Editing a minibinder against cyclic pyranopterin monophosphate synthase

The starting design is a 91-residue minibinder that lays two helices and a short terminal strand against its target, cyclic pyranopterin monophosphate synthase from Campylobacterota. All structures and binding effects here are model predictions, not experimental findings.

Target sequence: MDLTHINEKHNPKMVDVGDKEITKRVATASGVIHMQKATKEAILKEKTKKGAVLQTAIIAAIMGSKKTSELIPMCHNILIDGVDIDIEEIEDGFKIIATAKTTSKTGIEMEALTAVSVGLLTIYDMAKAIDREMVISDIRLEYKSGGKSGTFKRS

Starting binder: GDEEEEEEEISKRFLRHIERLLAVALEELRGVLNQFKEKAKNGEEITEQDKRRARNVVRLIVALLELLINFFNGDDDDDDDDDAFRFRLSV

Folding the sequences together gives this model.
Amino acid sequence: MDLTHINEKHNPKMVDVGDKEITKRVATASGVIHMQKATKEAILKEKTKKGAVLQTAIIAAIMGSKKTSELIPMCHNILIDGVDIDIEEIEDGFKIIATAKTTSKTGIEMEALTAVSVGLLTIYDMAKAIDREMVISDIRLEYKSGGKSGTFKRS
Amino acid sequence: GDEEEEEEEISKRFLRHIERLLAVALEELRGVLNQFKEKAKNGEEITEQDKRRARNVVRLIVALLELLINFFNGDDDDDDDDDAFRFRLSV
């Protein structure tokens, strides 16, 4: 690619966001919250009431992902086509998995990460009166596809 | 006992969260409906993406209201809802 010698009269052709193709973009993120056994059991008793704590966290995660550009200064405002949130039990807590989809010139991995983060913080906030030692960890990108850089999948 | 106190704290925070989430979702719906009114006034088309946004906000509101209904049904419900360690919502 011969970019430098066109500068006599013109800058090299610049690739800007306007030249990027609009493609389907998918990203999956996950994260975990660790807690005392009694705290997990208390949250699961709310599961008997149809999962009040965990369902609240899921809704908060979805709504929070839509506010990513308000929280992360370098993120563009992206219209989200869909967000899927799953919460799984782990030995000492819960794992949140968020998959976000868009049709856009930019990726959606920050929206997936934000969804997970907000969901985990909501679980923390709802149960913090009974467990002050909960730990949020391992917020990470698991999968991304679409766009110029291709597919990422965490091993 | 301590268990009763813990349940009351979770319930209080649950209700506070639902109230605030519902308020935000209703405000978003109001904004979407206002946008539809403005497009109609200006002769602009309501796109499929516009409709999807509206449907997703309504689905969130319905989910929040269902959580409230379930909360008011209480612990006297003797059905165990054993979902194989997963909870899911897609919008």
């Amino acid at each position: 690619m011969d970019l430098t010698h066109i500068n006599e009269k013109h800058n090299p052709k610049m690739v800007d966001v306007g030249d990027k193709e609009i493609t389907k973009r998918v990203a999956t993120a996950s994260g975990v919250i660790h807690m005392q056994k009694a705290t997990k059991e208390a949250i699961l008793k709310e599961k008997t009431k149809k999962g009040a704590v965990l369902q609240t966290a899921i809704i908060a995660a979805i709504m929070g992902s839509k506010k990513t550009s308000e929280l992360i200064p370098m993120c563009h405002n992206i219209l989200i086509d869909g967000v899927d949130i799953d919460i799984e039990e782990i030995e000492d807590g819960f794992k949140i998995i968020a998959t976000a989809k868009t049709t856009s010139k930019t990726g959606i991995e920050m929206e997936a990460l934000t969804a997970v983060s907000v969901g985990l913080l909501t679980i923390y906030d709802m149960a913090k009166a009974i467990d002050r030692e909960m730990v949020i960890s391992d917020i990470r990108l698991e999968y991304k596809s679409g766009g110029k850089s291709g597919t990422f999948k965490r091993s | 006992g301590d268990e009763e106190e813990e349940e009351e704290e979770i319930s209080k925070r649950f209700l506070r969260h639902i109230e605030r989430l519902l308020a935000v979702a209703l405000e978003e719906l109001r904004g979407v409906l206002n946008q539809f009114k403005e497009k109609a006034k200006n002769g602009e088309e309501i796109t499929e993406q516009d409709k999807r946004r509206a449907r997703n906000v309504v689905r969130l509101i319905v989910a929040l209201l269902e959580l409230l209904i379930n909360f008011f049904n209480g612990d006297d419900d003797d059905d165990d809802d054993d979902d194989a360690f997963r909870f899911r919502l897609s919008v």

The binder's first helix sets Phe14, His17 and Leu21 against a target surface that includes Thr56, Met63 and Met126. Its second helix covers the target's Ile59 and Ile62, while binder residues 87 to 91 pair backbone to backbone with the target strand from Val83 to Ile87. Each mutant is made from the current lead, initially this design, and compared with it.

Problem. What is the predicted binding outcome of E9I?

Solution. A reduction. The binder's Glu9, in the first helix, rests against the target's Ala129, whereas isoleucine only grazes Ala129 and Ile130. A distant salt bridge from binder Arg88 to target Asp86 also disappears. The branched side chain may fit this edge poorly, and the edit is dropped.

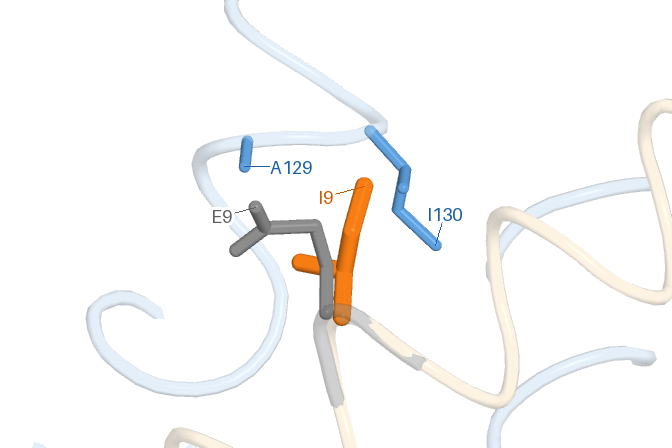
E9I beside target Ala129 and Ile130, with the old side chain gray, the new one orange and target residues blue. Only one of the repeated predictions is pictured each time, with dashes for its possible hydrogen bonds; the discussion ignores those that don't recur across predictions.

Problem. In what direction, if any, would E6R with L89H move predicted binding?

Solution. Downward. Binder position 6 keeps its contact with the target's Ile130. In the binder's strand, however, histidine retains target Ile62 but loses Ile58 and the backbone hydrogen bond to Ile85, and nearby Phe87 loses its own backbone pairing. A polar ring in a greasy site plausibly loosens the strand, though the edits are not separated. Neither is kept.

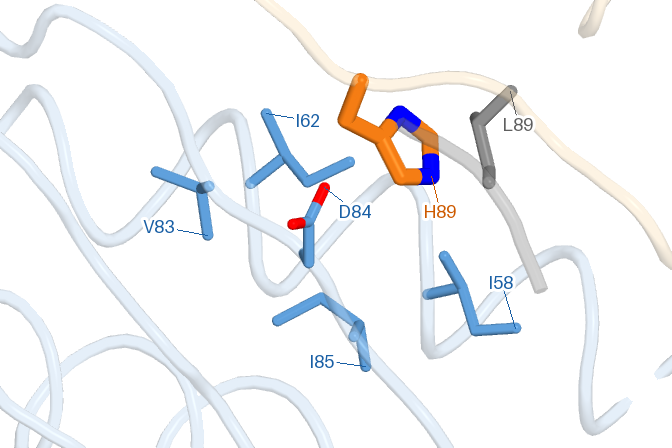
L89H near target Ile58, Ile62 and Ile85, with the old binder overlaid on the new pose.

Problem. Choose one label for the predicted effect of A63K with F87E: beneficial, detrimental, or neutral.

Solution. Detrimental. Lys63, in the binder's second helix, still touches target Ile59 and adds a hydrogen bond to Gln55. But glutamate at binder position 87 gives up phenylalanine's hold on target Lys47, Leu54 and the Ile87 backbone, and the neighboring strand pairing frays. Losing that aromatic anchor probably outweighs the new bond. Both edits are discarded.

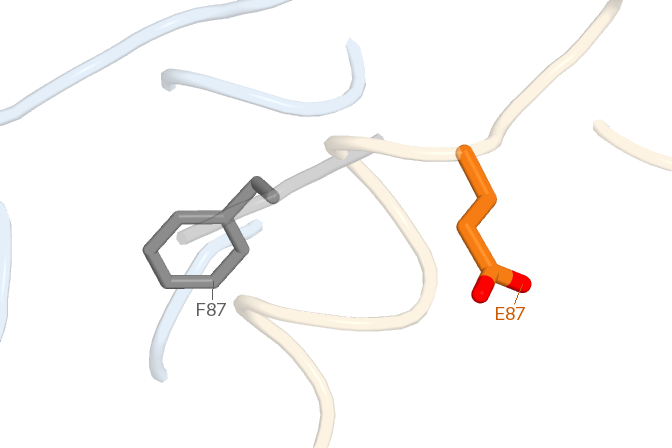
F87E with the old binder overlaid on the new pose, and no target residue near enough to draw.

Problem. Describe how the mutant with R86Q and F87Y is expected to bind compared with the current lead.

Solution. It is predicted to bind about as well. In the loop before the binder's strand, Gln86 trades arginine's salt bridges with target Asp86 and Glu88 for contact with Lys47. The binder's Tyr87 preserves the Leu54 contact and backbone pairing, and hydrogen bonds to target Glu89. Gains and losses may cancel, and the lead stands.

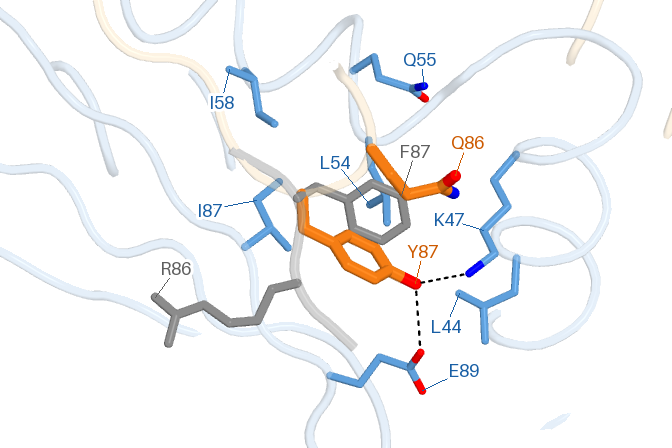
F87Y and R86Q among target Lys47, Leu54, Ile87 and Glu89.

Problem. What is the modelled binding outcome of R13Y with L60W?

Solution. A large reduction. In the lead, binder Arg13 forms a salt bridge with target Asp125, and binder Leu60 lies against Ile62 and Met63. The mutant cannot be placed reliably, so its contacts offer no explanation. Crowding by a bulky ring is possible, but neither edit can be singled out, and neither is kept.

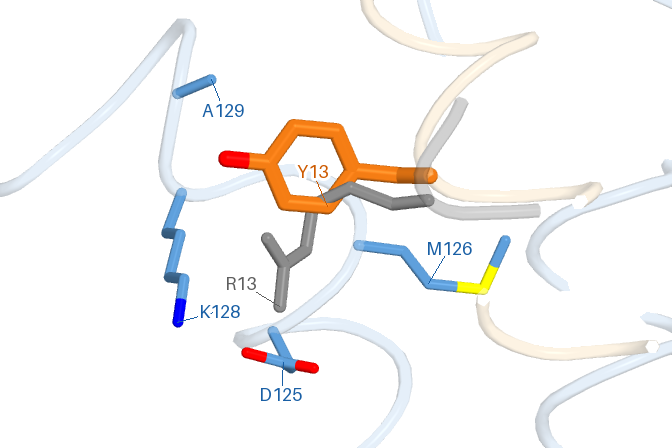
R13Y near target Asp125, Met126, Lys128 and Ala129.

Problem. Which way, if at all, would L64D move predicted binding?

Solution. Sharply downward. Leu64, in the binder's second helix, covers the target's Ile59, which the shorter aspartate scarcely reaches. Contacts along the first helix shift too. The likely cost is replacing hydrophobic packing with a charge that is poorly solvated there. Leucine stays.

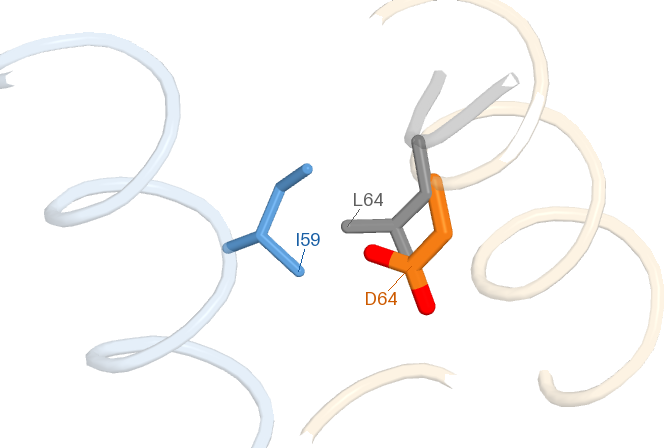
L64D beside target Ile59.

Problem. Is L67F with L89F predicted to be beneficial, detrimental, or neutral?

Solution. Strongly detrimental. Binder Phe67 keeps leucine's contact with target Gln55, and binder Phe89 keeps Ile58, Ile62 and the backbone bond to Ile85. Both rings also reach the target's Ile59. Added contacts do not explain a loss, although two large rings converging on one residue could strain the fit. The pair is dropped.

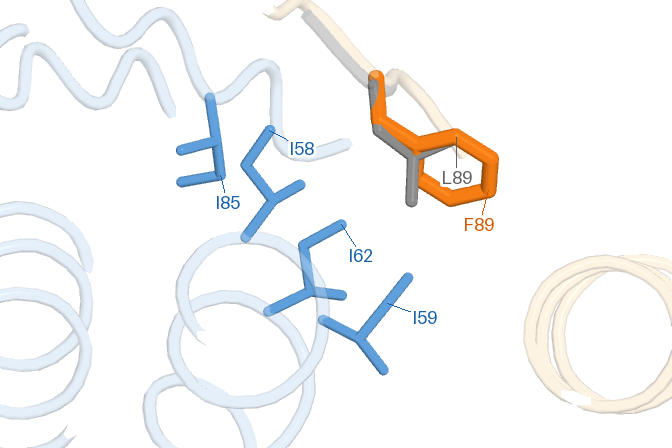
L89F among target Ile58, Ile59, Ile62 and Ile85.

Problem. How is the mutant with L21E and D77E expected to bind relative to the current lead?

Solution. It is predicted to bind far more weakly, and no dependable pose emerges. The binder's Leu21 normally sits against target Ala60 and Met63, while its loop residue Asp77 only brushes Lys50. Putting a charge on that nonpolar patch is the likelier cause, though it is not tested alone. The lead is unchanged.

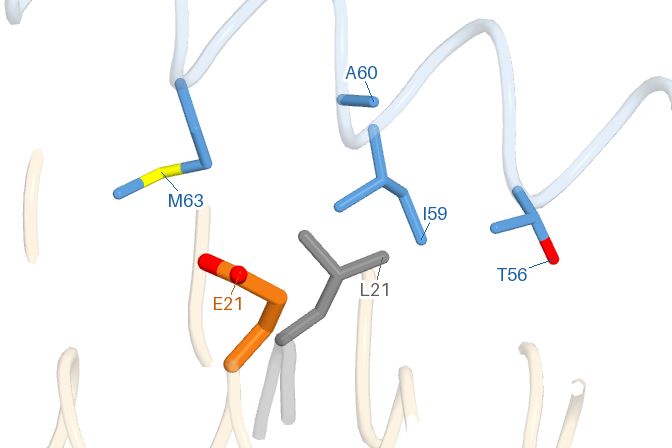
L21E near target Thr56, Ile59, Ala60 and Met63.

Problem. What is the computed binding outcome of Q49R with L89F?

Solution. An improvement. Gln49, in the binder's second helix, hardly reaches target Leu79 and Asp81. The longer, positive arginine forms a salt bridge with Asp81 and hydrogen bonds to Thr102 and the backbones of Leu79 and Thr103. Binder Phe89 preserves leucine's contacts. Arginine's network is the more visible gain, but neither edit is isolated. Since phenylalanine is acceptable at 89 here, the earlier loss probably involves L67F, alone or in combination. Both Q49R and L89F enter the current lead.

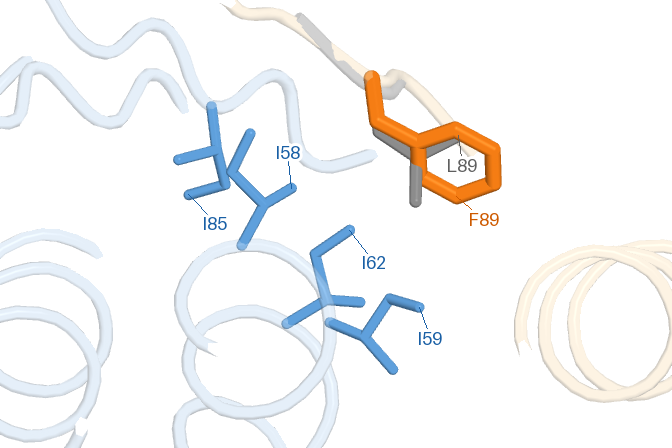
L89F in this mutant, beside target Ile58, Ile59, Ile62 and Ile85.

Problem. In what direction, if any, would I10Y with S90T move predicted binding?

Solution. Steeply downward. Thr90 in the binder's strand keeps serine's hydrogen bond to target Asp84. In the first helix, Tyr10 presses on target Val53 and Met126, which isoleucine only skims, while binder Arg13 loses its packing against Asp125 and Met126. The ring may disturb the helix's seating, though threonine could contribute. Neither edit is retained.

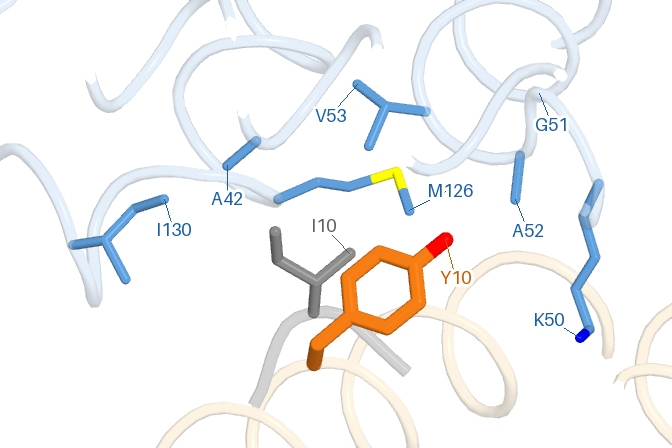
I10Y near target Ala42, Val53, Met126 and Ile130.

Problem. Label the modelled effect of L60E with D75T: beneficial, detrimental, or neutral.

Solution. Neutral. Binder Glu60 exchanges leucine's contact with target Ile62 for contact with Met63 and a salt bridge to Lys66. In the binder's loop, Thr75 loses only a faint touch on target Thr48. Position 60 seems to border the hydrophobic patch, where a nearby lysine can compensate an acid. The lead stays as it is.

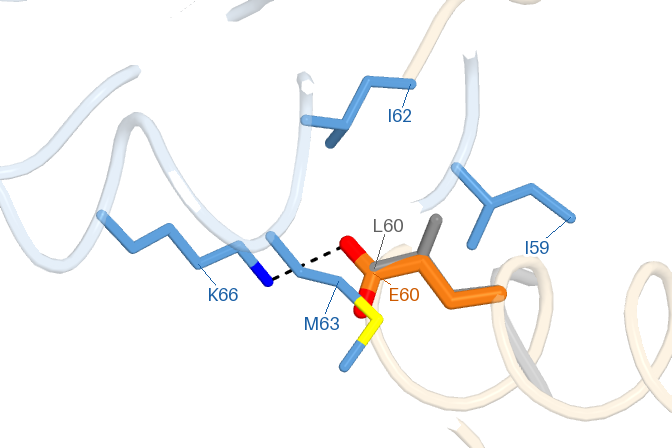
L60E among target Ile59, Ile62, Met63 and Lys66.

Problem. Describe the expected binding of the E7Q mutant compared with the current lead.

Solution. It is predicted to bind much as the lead does. Glu7, early in the binder's first helix, lies just within reach of target Glu46. Glutamine hydrogen bonds to the backbone of target Ala42 and leans on Lys47, but such peripheral bonds may do little more than replace bonds to water. The edit is not adopted.

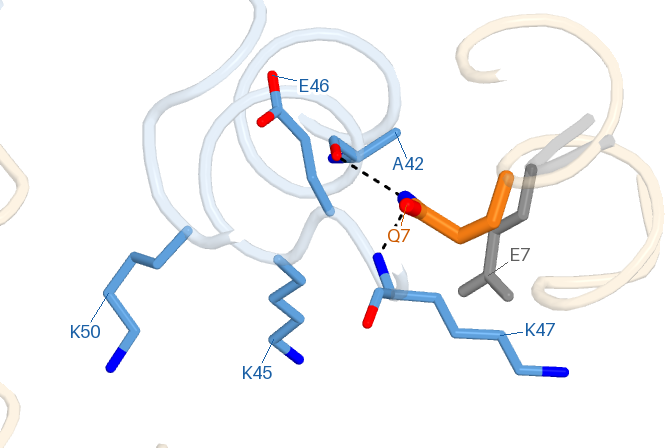
E7Q near target Ala42, Glu46 and Lys47.

Problem. What is the predicted binding outcome of N56Q?

Solution. An improvement. Asn56, in the binder's second helix, makes only glancing contact with target Asp81. Glutamine, one methylene longer, hydrogen bonds to the backbones of Ile80 and Asp81. Binder Arg52 also settles against Asp81, and binder Leu60 against Met63. The same amide with more reach appears to secure this helix, and N56Q joins the current lead.

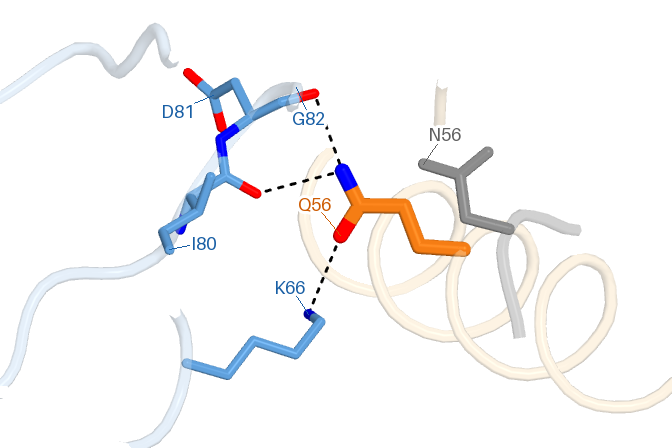
N56Q beside target Lys66, Ile80, Asp81 and Gly82.

Problem. Where, if anywhere, would E6A move predicted binding?

Solution. It stays about put. Alanine at binder position 6 touches the target's Ile130, as glutamate and arginine do. The contact probably needs only the base of the side chain, which also points toward L89H in the earlier paired loss. Glu6 remains.

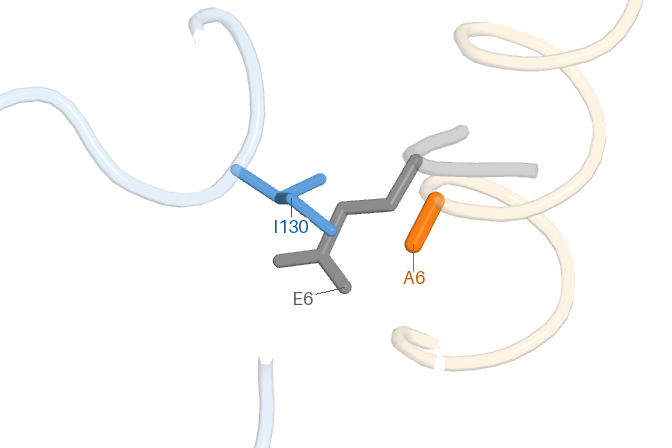
E6A beside target Ile130.

Problem. Choose one label for the computed effect of R13S: beneficial, detrimental, or neutral.

Solution. Neutral. Binder Ser13 keeps contact with target Met126 but loses the salt bridge to Asp125, and binder His17 slips off Thr56. The edit also removes a positive charge near the target's Lys128, which may offset those losses. Arginine seems dispensable, so its removal alone is unlikely to explain the result of R13Y with L60W. The lead keeps Arg13.

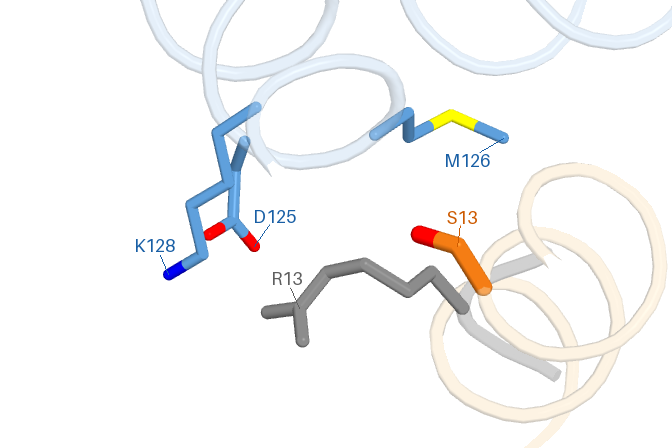
R13S near target Asp125, Met126 and Lys128.

Problem. How is the E28D mutant expected to bind compared with the current lead?

Solution. It is predicted to bind about equally. Glu28, in the binder's first helix, forms a salt bridge with target Lys66, whereas the shorter aspartate merely brushes Lys67. Elsewhere, binder Arg86 gains a bridge to target Glu46. Either the lost bridge matters little or the new one compensates. The edit is not carried forward.

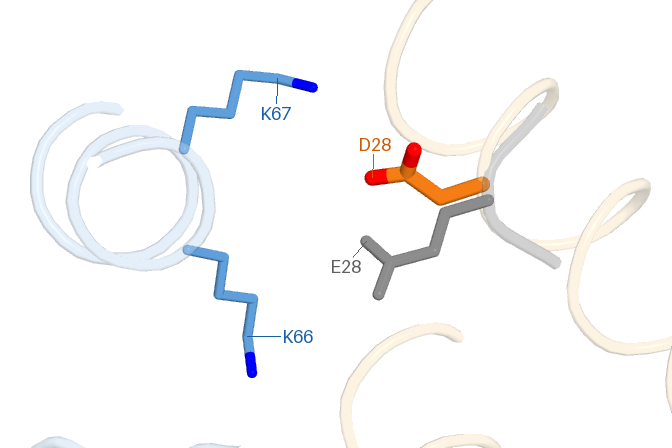
E28D beside target Lys66 and Lys67.

The best design overall carries Q49R, N56Q and L89F. It has a confidently modelled interface and is predicted to bind far better than the start.

Final binder: GDEEEEEEEISKRFLRHIERLLAVALEELRGVLNQFKEKAKNGEEITERDKRRARQVVRLIVALLELLINFFNGDDDDDDDDDAFRFRFSV

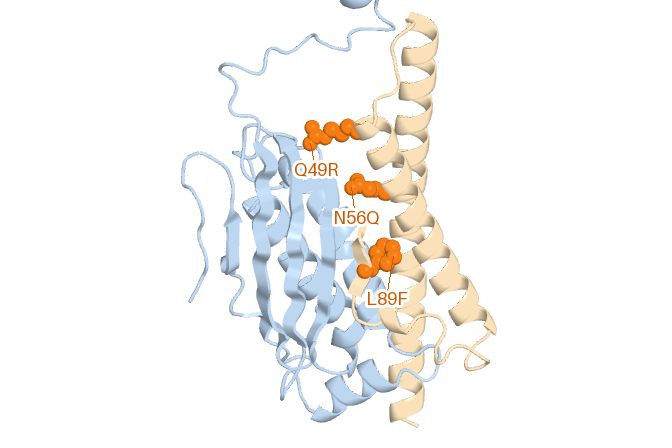
The whole final complex, with the target pale blue, the binder pale orange and side chains that differ from the start as orange spheres.

For this target, the predictions favor a hydrophobic center of moderate size. Binder Leu21, Leu64 and Leu67 cover the target helix from Gln55 to Met63, alongside Phe14 and His17, which are never varied. They also favor intact strand pairing, with an aromatic residue at binder position 87 and leucine or phenylalanine at 89. Around the target's Leu79 to Asp81, they favor long hydrogen-bond donors: glutamine at binder position 56 and, on less direct evidence, arginine at 49.

The predictions argue against aspartate at binder position 64 and isoleucine at 9. Paired edits also caution against acids at 21 or 87, histidine at 89, and large rings at 10, 13, 60 or 67. Binder positions 6, 7, 13 and 28 accept small or conservative replacements with little predicted effect, so an extra contact at the rim need not make a better design.